The target is a YdhG-like domain-containing protein.

Target sequence: MAAPKTRPTNQDVTAFLDGVEPPRRRVEGHALRALMERVTQQPGVMWGPTMVGFGSTLYTNTLGTHTWFDVGFSPRKPAMTIYGVHNGYEPVNPLLTQLGPHTTGKSCLYVNRLEDIDLDVLERLISDAWKSVNG

Starting nanobody, numbered sequentially along the chain: DVQLVESGGGLVQPGGSLRLSCAASGFTLSDYVTGWFRQAPGKEREFIGSISMFGDDTFYAVSEKGRFTISRDNSKNTLYLQMNSLRPEDTAVYYCAAQDIRSVGDEVDYWGQGTLVTVSS

This is the structural model for those sequences.
Amino acid sequence: MAAPKTRPTNQDVTAFLDGVEPPRRRVEGHALRALMERVTQQPGVMWGPTMVGFGSTLYTNTLGTHTWFDVGFSPRKPAMTIYGVHNGYEPVNPLLTQLGPHTTGKSCLYVNRLEDIDLDVLERLISDAWKSVNG
Amino acid sequence: DVQLVESGGGLVQPGGSLRLSCAASGFTLSDYVTGWFRQAPGKEREFIGSISMFGDDTFYAVSEKGRFTISRDNSKNTLYLQMNSLRPEDTAVYYCAAQDIRSVGDEVDYWGQGTLVTVSS
């Protein structure tokens, strides 16, 4: 069944991240890119105007079949949004209790400052999520 | 509070046009795939179409036959349905829906309350 797609773009990830404001979010974006490239062994690519995604999987739900990245992030003004490590439809990964300050959406984490969380715990959360989809 | 609120329904003559809006509050639509459904009296809810998280791609059920256009404006947290060349069989309650792209199964995360469209002379 054909369905609408959010697709990778040809926008350069480095150029996008270098333009992020404020400078703290820019530094955080480059740090997350490096972390996720290390875990996934995949290059990050742009998905839409502000999301850096890694991997690609087909998802089927009530609104159709969609291609989407497996883990990723979006530097946003109020928070760094981290995708793929939390899904409100699945059991919560217990490592979340060790991460540090965050809030959650349906399928994402919101982190106000990366310096306030344990990046080794985050890396493990990302690794667990990546393995669950890619083995 | 999290909600979707439709507006723009009403009485319209056959051949007319309406533009429905669906405003989201309490969550950010750009994190969701969104779409439109309708339910005519005594019938099952019917999928009209959906639009990607950033509005760069759309999908329509064959039954709409090119008369409907879905768009979204993420800066206004709003989804739209432009309906043209309306026919009496388009009379229904129209619902917007939002679903996380990774959710599986039949359950939409958020439904609107619906807006009635009546096509009658």

All structures and binding effects here are computed, not measured.

Round 1. What happens when the binder takes Ser52 to Gln in CDR2, with Ile101 to His and Val108 to Leu in CDR3? The starting design, our first template, cannot be placed reliably on the target, so its contacts are unknown.

Prediction: The substitutions are expected to hurt and are dropped. The variant has no dependable placement either, so no contact explains the loss.

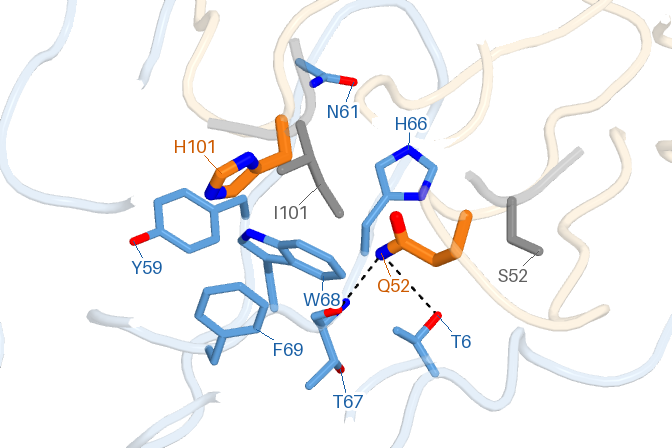
Binder Ile101 to His and Ser52 to Gln near target Tyr59, Asn61, His66 and Trp68, with old side chains gray, new ones orange and target residues blue. The close-ups each come from a single predicted structure, whose polar contacts are dashed; only those that persist from model to model count as bonds in the text.

Round 2. What about Gly35 to Glu, adding a charge in CDR1, with Phe54 to His, a more polar ring in CDR2?

Prediction: This variant is predicted to bind worse, and the template stays. Its position on the target is too uncertain to suggest why.

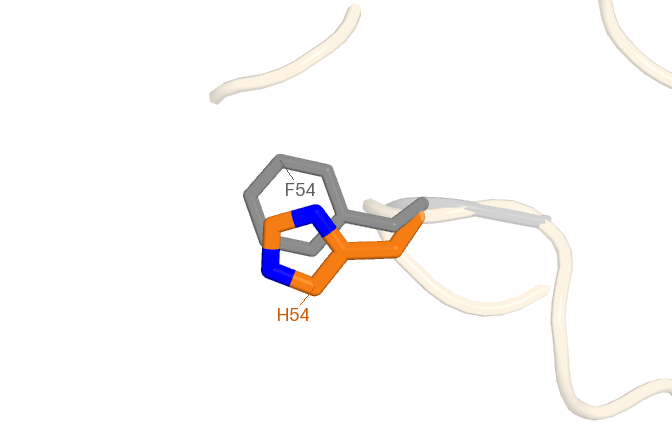
Binder Phe54 to His, with the old binder overlaid on the new pose and no target residue close enough to draw.

Round 3. How does the binder fare with added aromatic rings, Ser50 to Phe in CDR2 and Asp100 to Tyr in CDR3?

Prediction: The calculation disfavors the pair, which is discarded. The extra bulk yields no well-defined interface.

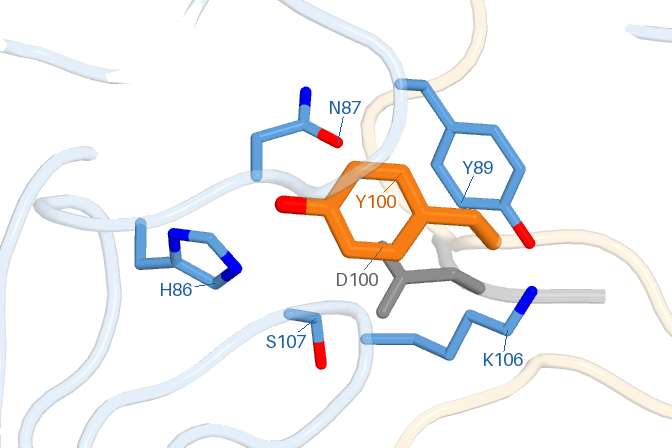
Binder Asp100 to Tyr near target Tyr89, Lys106 and Ser107.

Round 4. What if histidine replaces two flexible side chains, through Met53 to His in CDR2 and Gln99 to His in CDR3?

Prediction: The design underperforms in silico and is set aside, without trustworthy contacts to interpret.

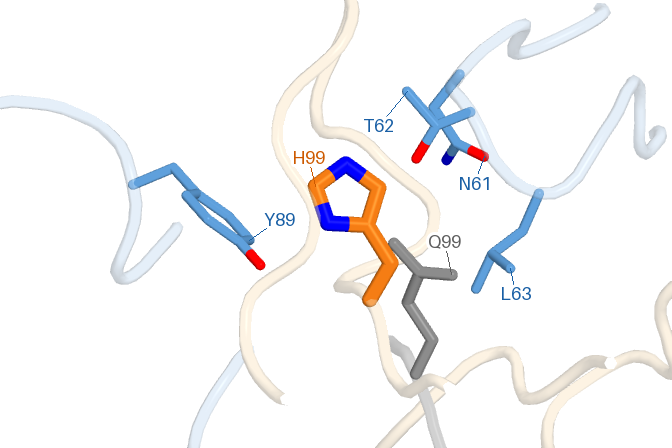
Binder Gln99 to His near target Asn61, Thr62, Leu63 and Tyr89.

Round 5. What follows from a CDR2 charge reversal, Asp57 to Arg, alongside Tyr110 to Leu in CDR3?

Prediction: Together they are predicted to weaken binding, and neither is kept. The docking remains uncertain, as does the cause.

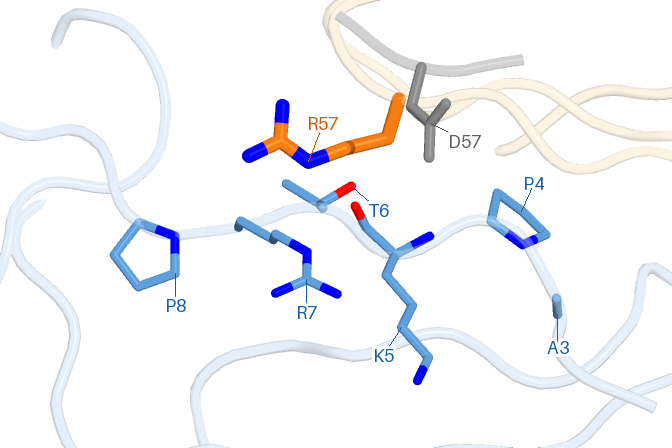
Binder Asp57 to Arg near target Lys5, Thr6 and Arg7.

Round 6. What comes of removing opposite charges from CDR3 with Arg102 to Ser and Asp109 to Thr?

Prediction: This is expected to hurt, so the template stands. No reliable complex shows whether either charge had a partner.

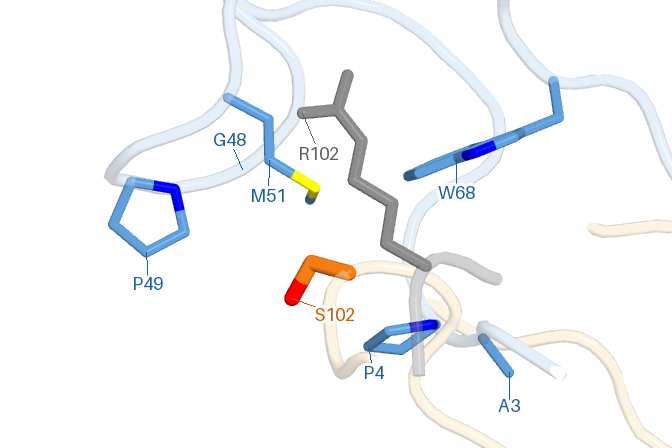
Binder Arg102 to Ser, with the old binder overlaid on the new pose, near target Pro49, Met51 and Trp68.

Round 7. How does a more hydrophobic CDR3 do, with Ser103 to Leu and Asp109 to Trp?

Prediction: It is disfavored by the calculation and left behind. The added nonpolar surface does not settle the binder onto a site.

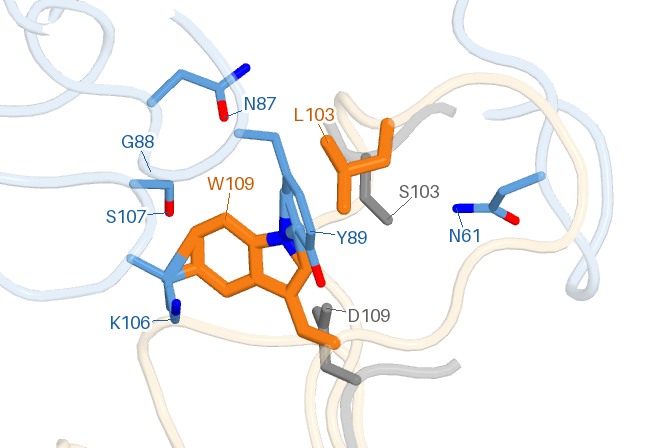
Binder Asp109 to Trp and Ser103 to Leu near target Asn61, Tyr89 and Lys106.

Round 8. What is the effect of Val33 to Gly in CDR1 and Ile51 to Met in CDR2, both replacing branched side chains?

Prediction: The variant is predicted to bind worse, for reasons its uncertain placement cannot reveal. The starting design remains the template.

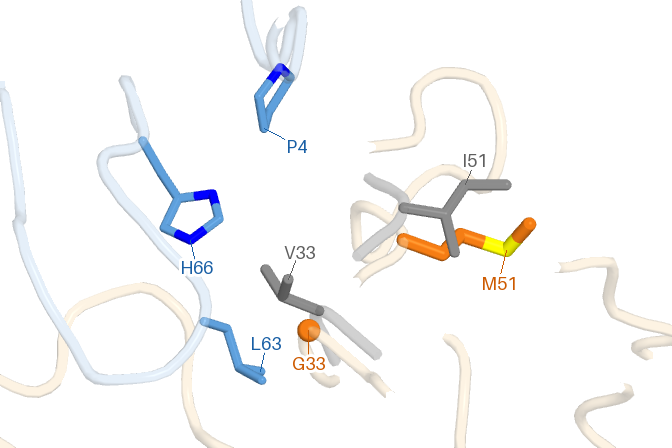
Binder Val33 to Gly and Ile51 to Met near target Pro4, Leu63 and His66.

Round 9. What about Met53 to Pro, constraining the CDR2 backbone, with Asp100 to Asn, removing a CDR3 charge?

Prediction: The pair is expected to help and gives a new template, one with an interpretable interface. Binder Asn100 lies against target Tyr89 and Lys106 and hydrogen-bonds to target Ser107, while its backbone bonds to target Asn61. Binder Pro53 only grazes target Thr6. A neutral amide may suit this polar patch because it can donate as well as accept hydrogen bonds, and proline may steady its loop, but their contributions cannot be separated.

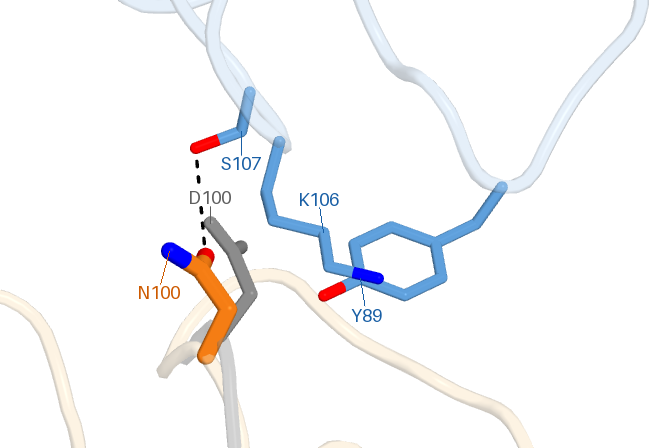
Binder Asp100 to Asn near target Tyr89, Lys106 and Ser107.

Round 10. What if CDR3 takes Asn100 to His and Ile101 to Ser? Binder Asn100 makes the contacts just described, and Ile101 rests against target His66 and Trp68.

Prediction: The variant underperforms in silico and is dropped. It loses its clear placement, perhaps because histidine cannot match the amide's geometry, or because serine offers the target's rings little nonpolar surface.

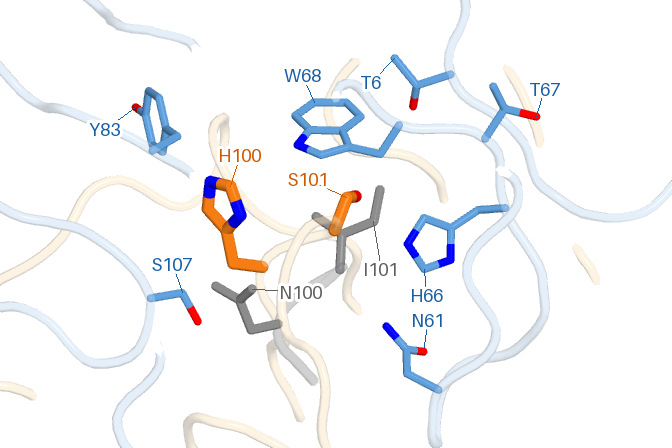
Binder Asn100 to His and Ile101 to Ser near target Asn61, His66, Trp68 and Ser107.

Round 11. How do Phe54 to Gly and Asp56 to Asn fare in CDR2? Binder Phe54 sits against target Trp47, Gly48, Pro49 and Trp68, while binder Asp56 touches target Thr6 and forms a salt bridge with target Arg7.

Prediction: They are predicted to strengthen binding, and both enter the template. Binder Gly54 just brushes target Trp68, and binder Asn56 hydrogen-bonds to the backbone of target Pro8. Elsewhere, binder Phe47 and Phe59 gain packing against target Leu63 and Gly64, respectively, and binder Ser50 gains a hydrogen bond to target His66. Binder Ile101 leaves that histidine, and binder Ser103 loses its backbone bond to target Asn61. Removing the bulky ring may let the binder settle against this target loop, though the substitutions are not tested apart.

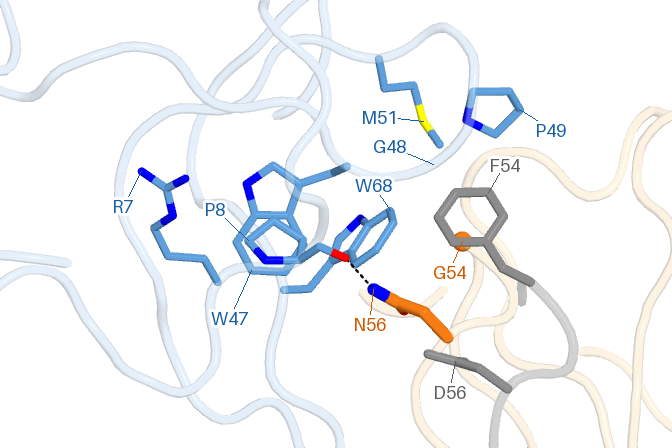
Binder Phe54 to Gly and Asp56 to Asn near target Arg7, Pro8, Trp47 and Trp68.

Round 12. What follows from Ser50 to Asp in CDR2 and Arg102 to Val in CDR3? Binder Ser50 touches target Leu63 and hydrogen-bonds to its backbone and to target His66. Binder Arg102 hydrogen-bonds to the backbones of target Phe69 and Asp70, contacts target Gly84 and Ser107, and bonds through its own backbone to target Asn87.

Prediction: The variant is predicted to bind far worse, with no credible docking, and the template is retained. Valine lacks arginine's reach and side-chain donors, while aspartate may bury a charge beside a leucine. Either could account for the large loss.

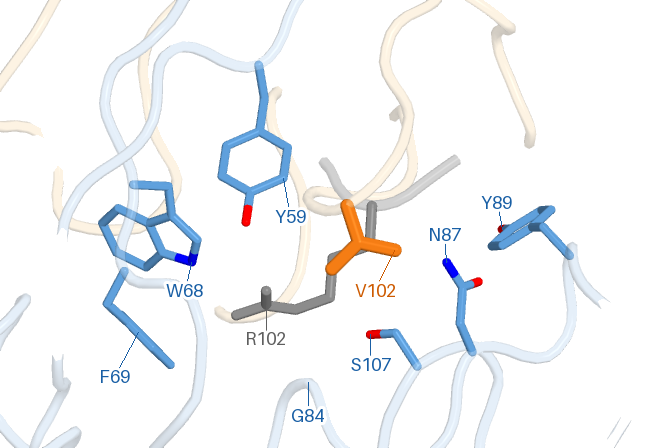
Binder Arg102 to Val, with the variant overlaid on the earlier pose, near target Tyr59, Phe69, Gly84 and Asn87.

Round 13. What happens with Ser30 to Gly in CDR1, Asn56 to Asp in CDR2 and Ile101 to Val in CDR3? Binder Ser30 skims target Met51, Trp68, Arg76 and Tyr83. Binder Asn56 bonds to the backbone of target Pro8, and binder Ile101 leans on target Tyr59 and Trp68.

Prediction: The calculation favors this set, which becomes the template. Binder Val101 stays against target Trp68 and bonds through its backbone to target Asn61, while binder Gly30 and Asp56 make only glancing contacts. Binder Asp31 gains a salt bridge to target Arg76 and hydrogen bonds to target Tyr83 and, through its own backbone, Ser107. Binder Gln99, Asn100 and Tyr110 give up hydrogen bonds to target Thr62, Ser107 and Lys106, respectively. The smaller side chains may let CDR1 sit more snugly, but no single substitution can be credited.

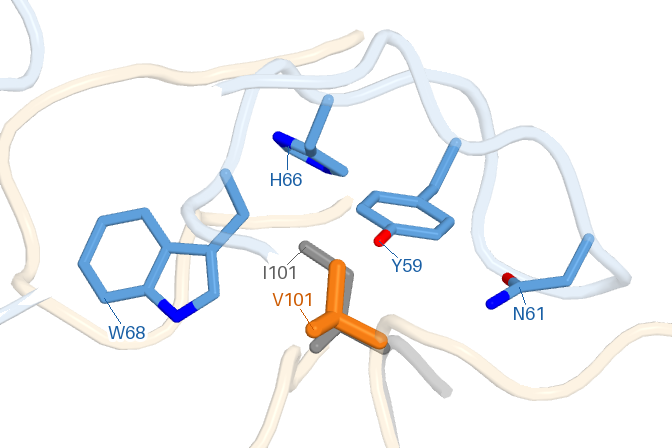
Binder Ile101 to Val near target Tyr59, Asn61, His66 and Trp68.

Round 14. What about Phe59 to Leu in CDR2 with Val108 to Phe in CDR3? Binder Phe59 covers target Gly64 and Thr65, and binder Val108 meets target Thr62.

Prediction: This is expected to hurt greatly and is not adopted. The binder can no longer be placed with confidence. Both positions touch the same target loop, so losing a flat ring at one or adding bulk at the other could spoil the fit.

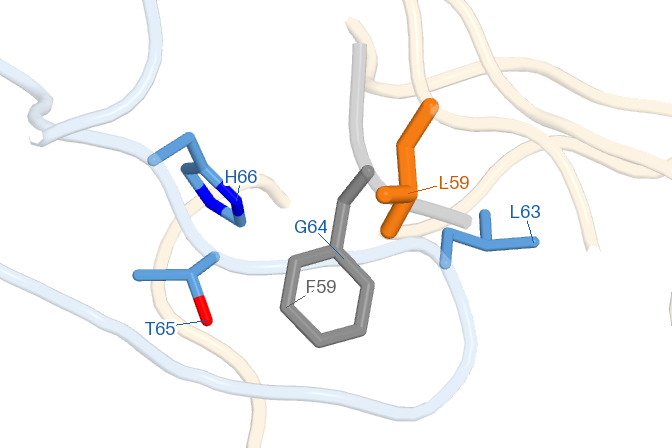
Binder Phe59 to Leu near target Leu63, Gly64, Thr65 and His66.

Round 15. What is the effect of Val33 to Asn in CDR1, Gly54 to Val in CDR2 and Val104 to His in CDR3? Binder Val33 nestles against target Leu63 and His66. Binder Gly54 brushes target Met51 and Trp68, and binder Val104 scarcely reaches target Glu90.

Prediction: The design underperforms in silico, leaving the template unchanged. Binder Asn33 keeps the same neighbors, Val54 meets target Gly48 and Trp68, and binder His104 meets target Tyr59. Binder Gln99 gains hydrogen bonds to the backbones of target Thr62 and Leu63, while binder Ala97 loses contact with that leucine. The contacts do not clearly explain the result, although a polar amide beside leucine may be costly.

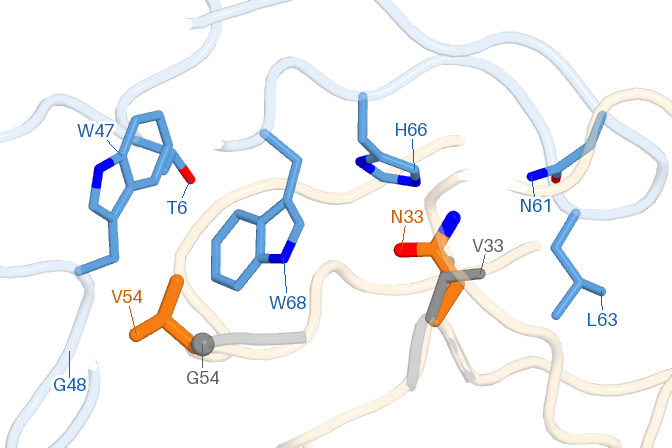
Binder Gly54 to Val and Val33 to Asn near target Gly48, Leu63, His66 and Trp68.

The best design overall comes from round 13. It carries Ser30 to Gly, Met53 to Pro, Phe54 to Gly, Asp100 to Asn and Ile101 to Val, with position 56 back at its original Asp. It is predicted to bind far better than the start, with moderate confidence in the modelled interface.

Final sequence: DVQLVESGGGLVQPGGSLRLSCAASGFTLGDYVTGWFRQAPGKEREFIGSISPGGDDTFYAVSEKGRFTISRDNSKNTLYLQMNSLRPEDTAVYYCAAQNVRSVGDEVDYWGQGTLVTVSS

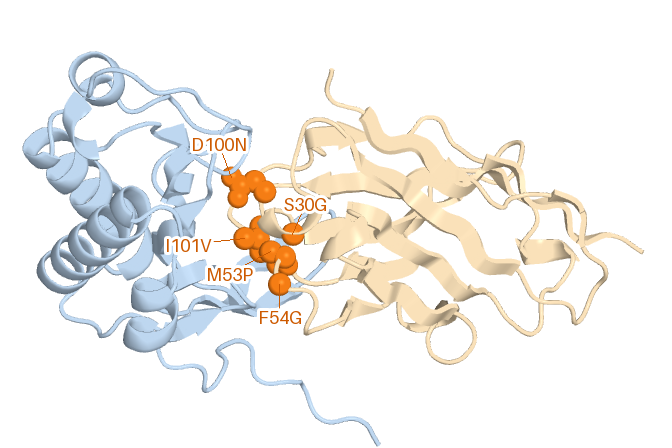
The final complex, with the target pale blue, the binder pale orange and side chains that differ from the start as orange spheres.

The predictions favor a binder that fits closely around the target stretch from Asn61 to Trp68. Nonpolar binder residues Val33, Phe37, Phe47 and Ala97 surround target Leu63, with the two phenylalanines supplied by the framework. Alongside them, the binder appears best served by a small hydroxyl side chain at 50, an aromatic ring at 59 and a compact hydrophobe at 108. Near target Trp68, the favored binder combination is Pro53, Gly54 and Val101.

Polar contacts complete the modelled interface. Binder Asp31 offers an acid to target Arg76 and Tyr83, binder Asn100 sets a neutral amide beside target Lys106 and Ser107, and binder Arg102 extends a long hydrogen-bond donor to the backbones of target Phe69 and Asp70.

The predictions advise against bulk or negative charge at binder position 50, rings at 100, polar residues at 33 or 101, short side chains at 102, loss of the ring at 59, and enlargement at 54 or 108. Each preference is an inference from substitutions tested in combination.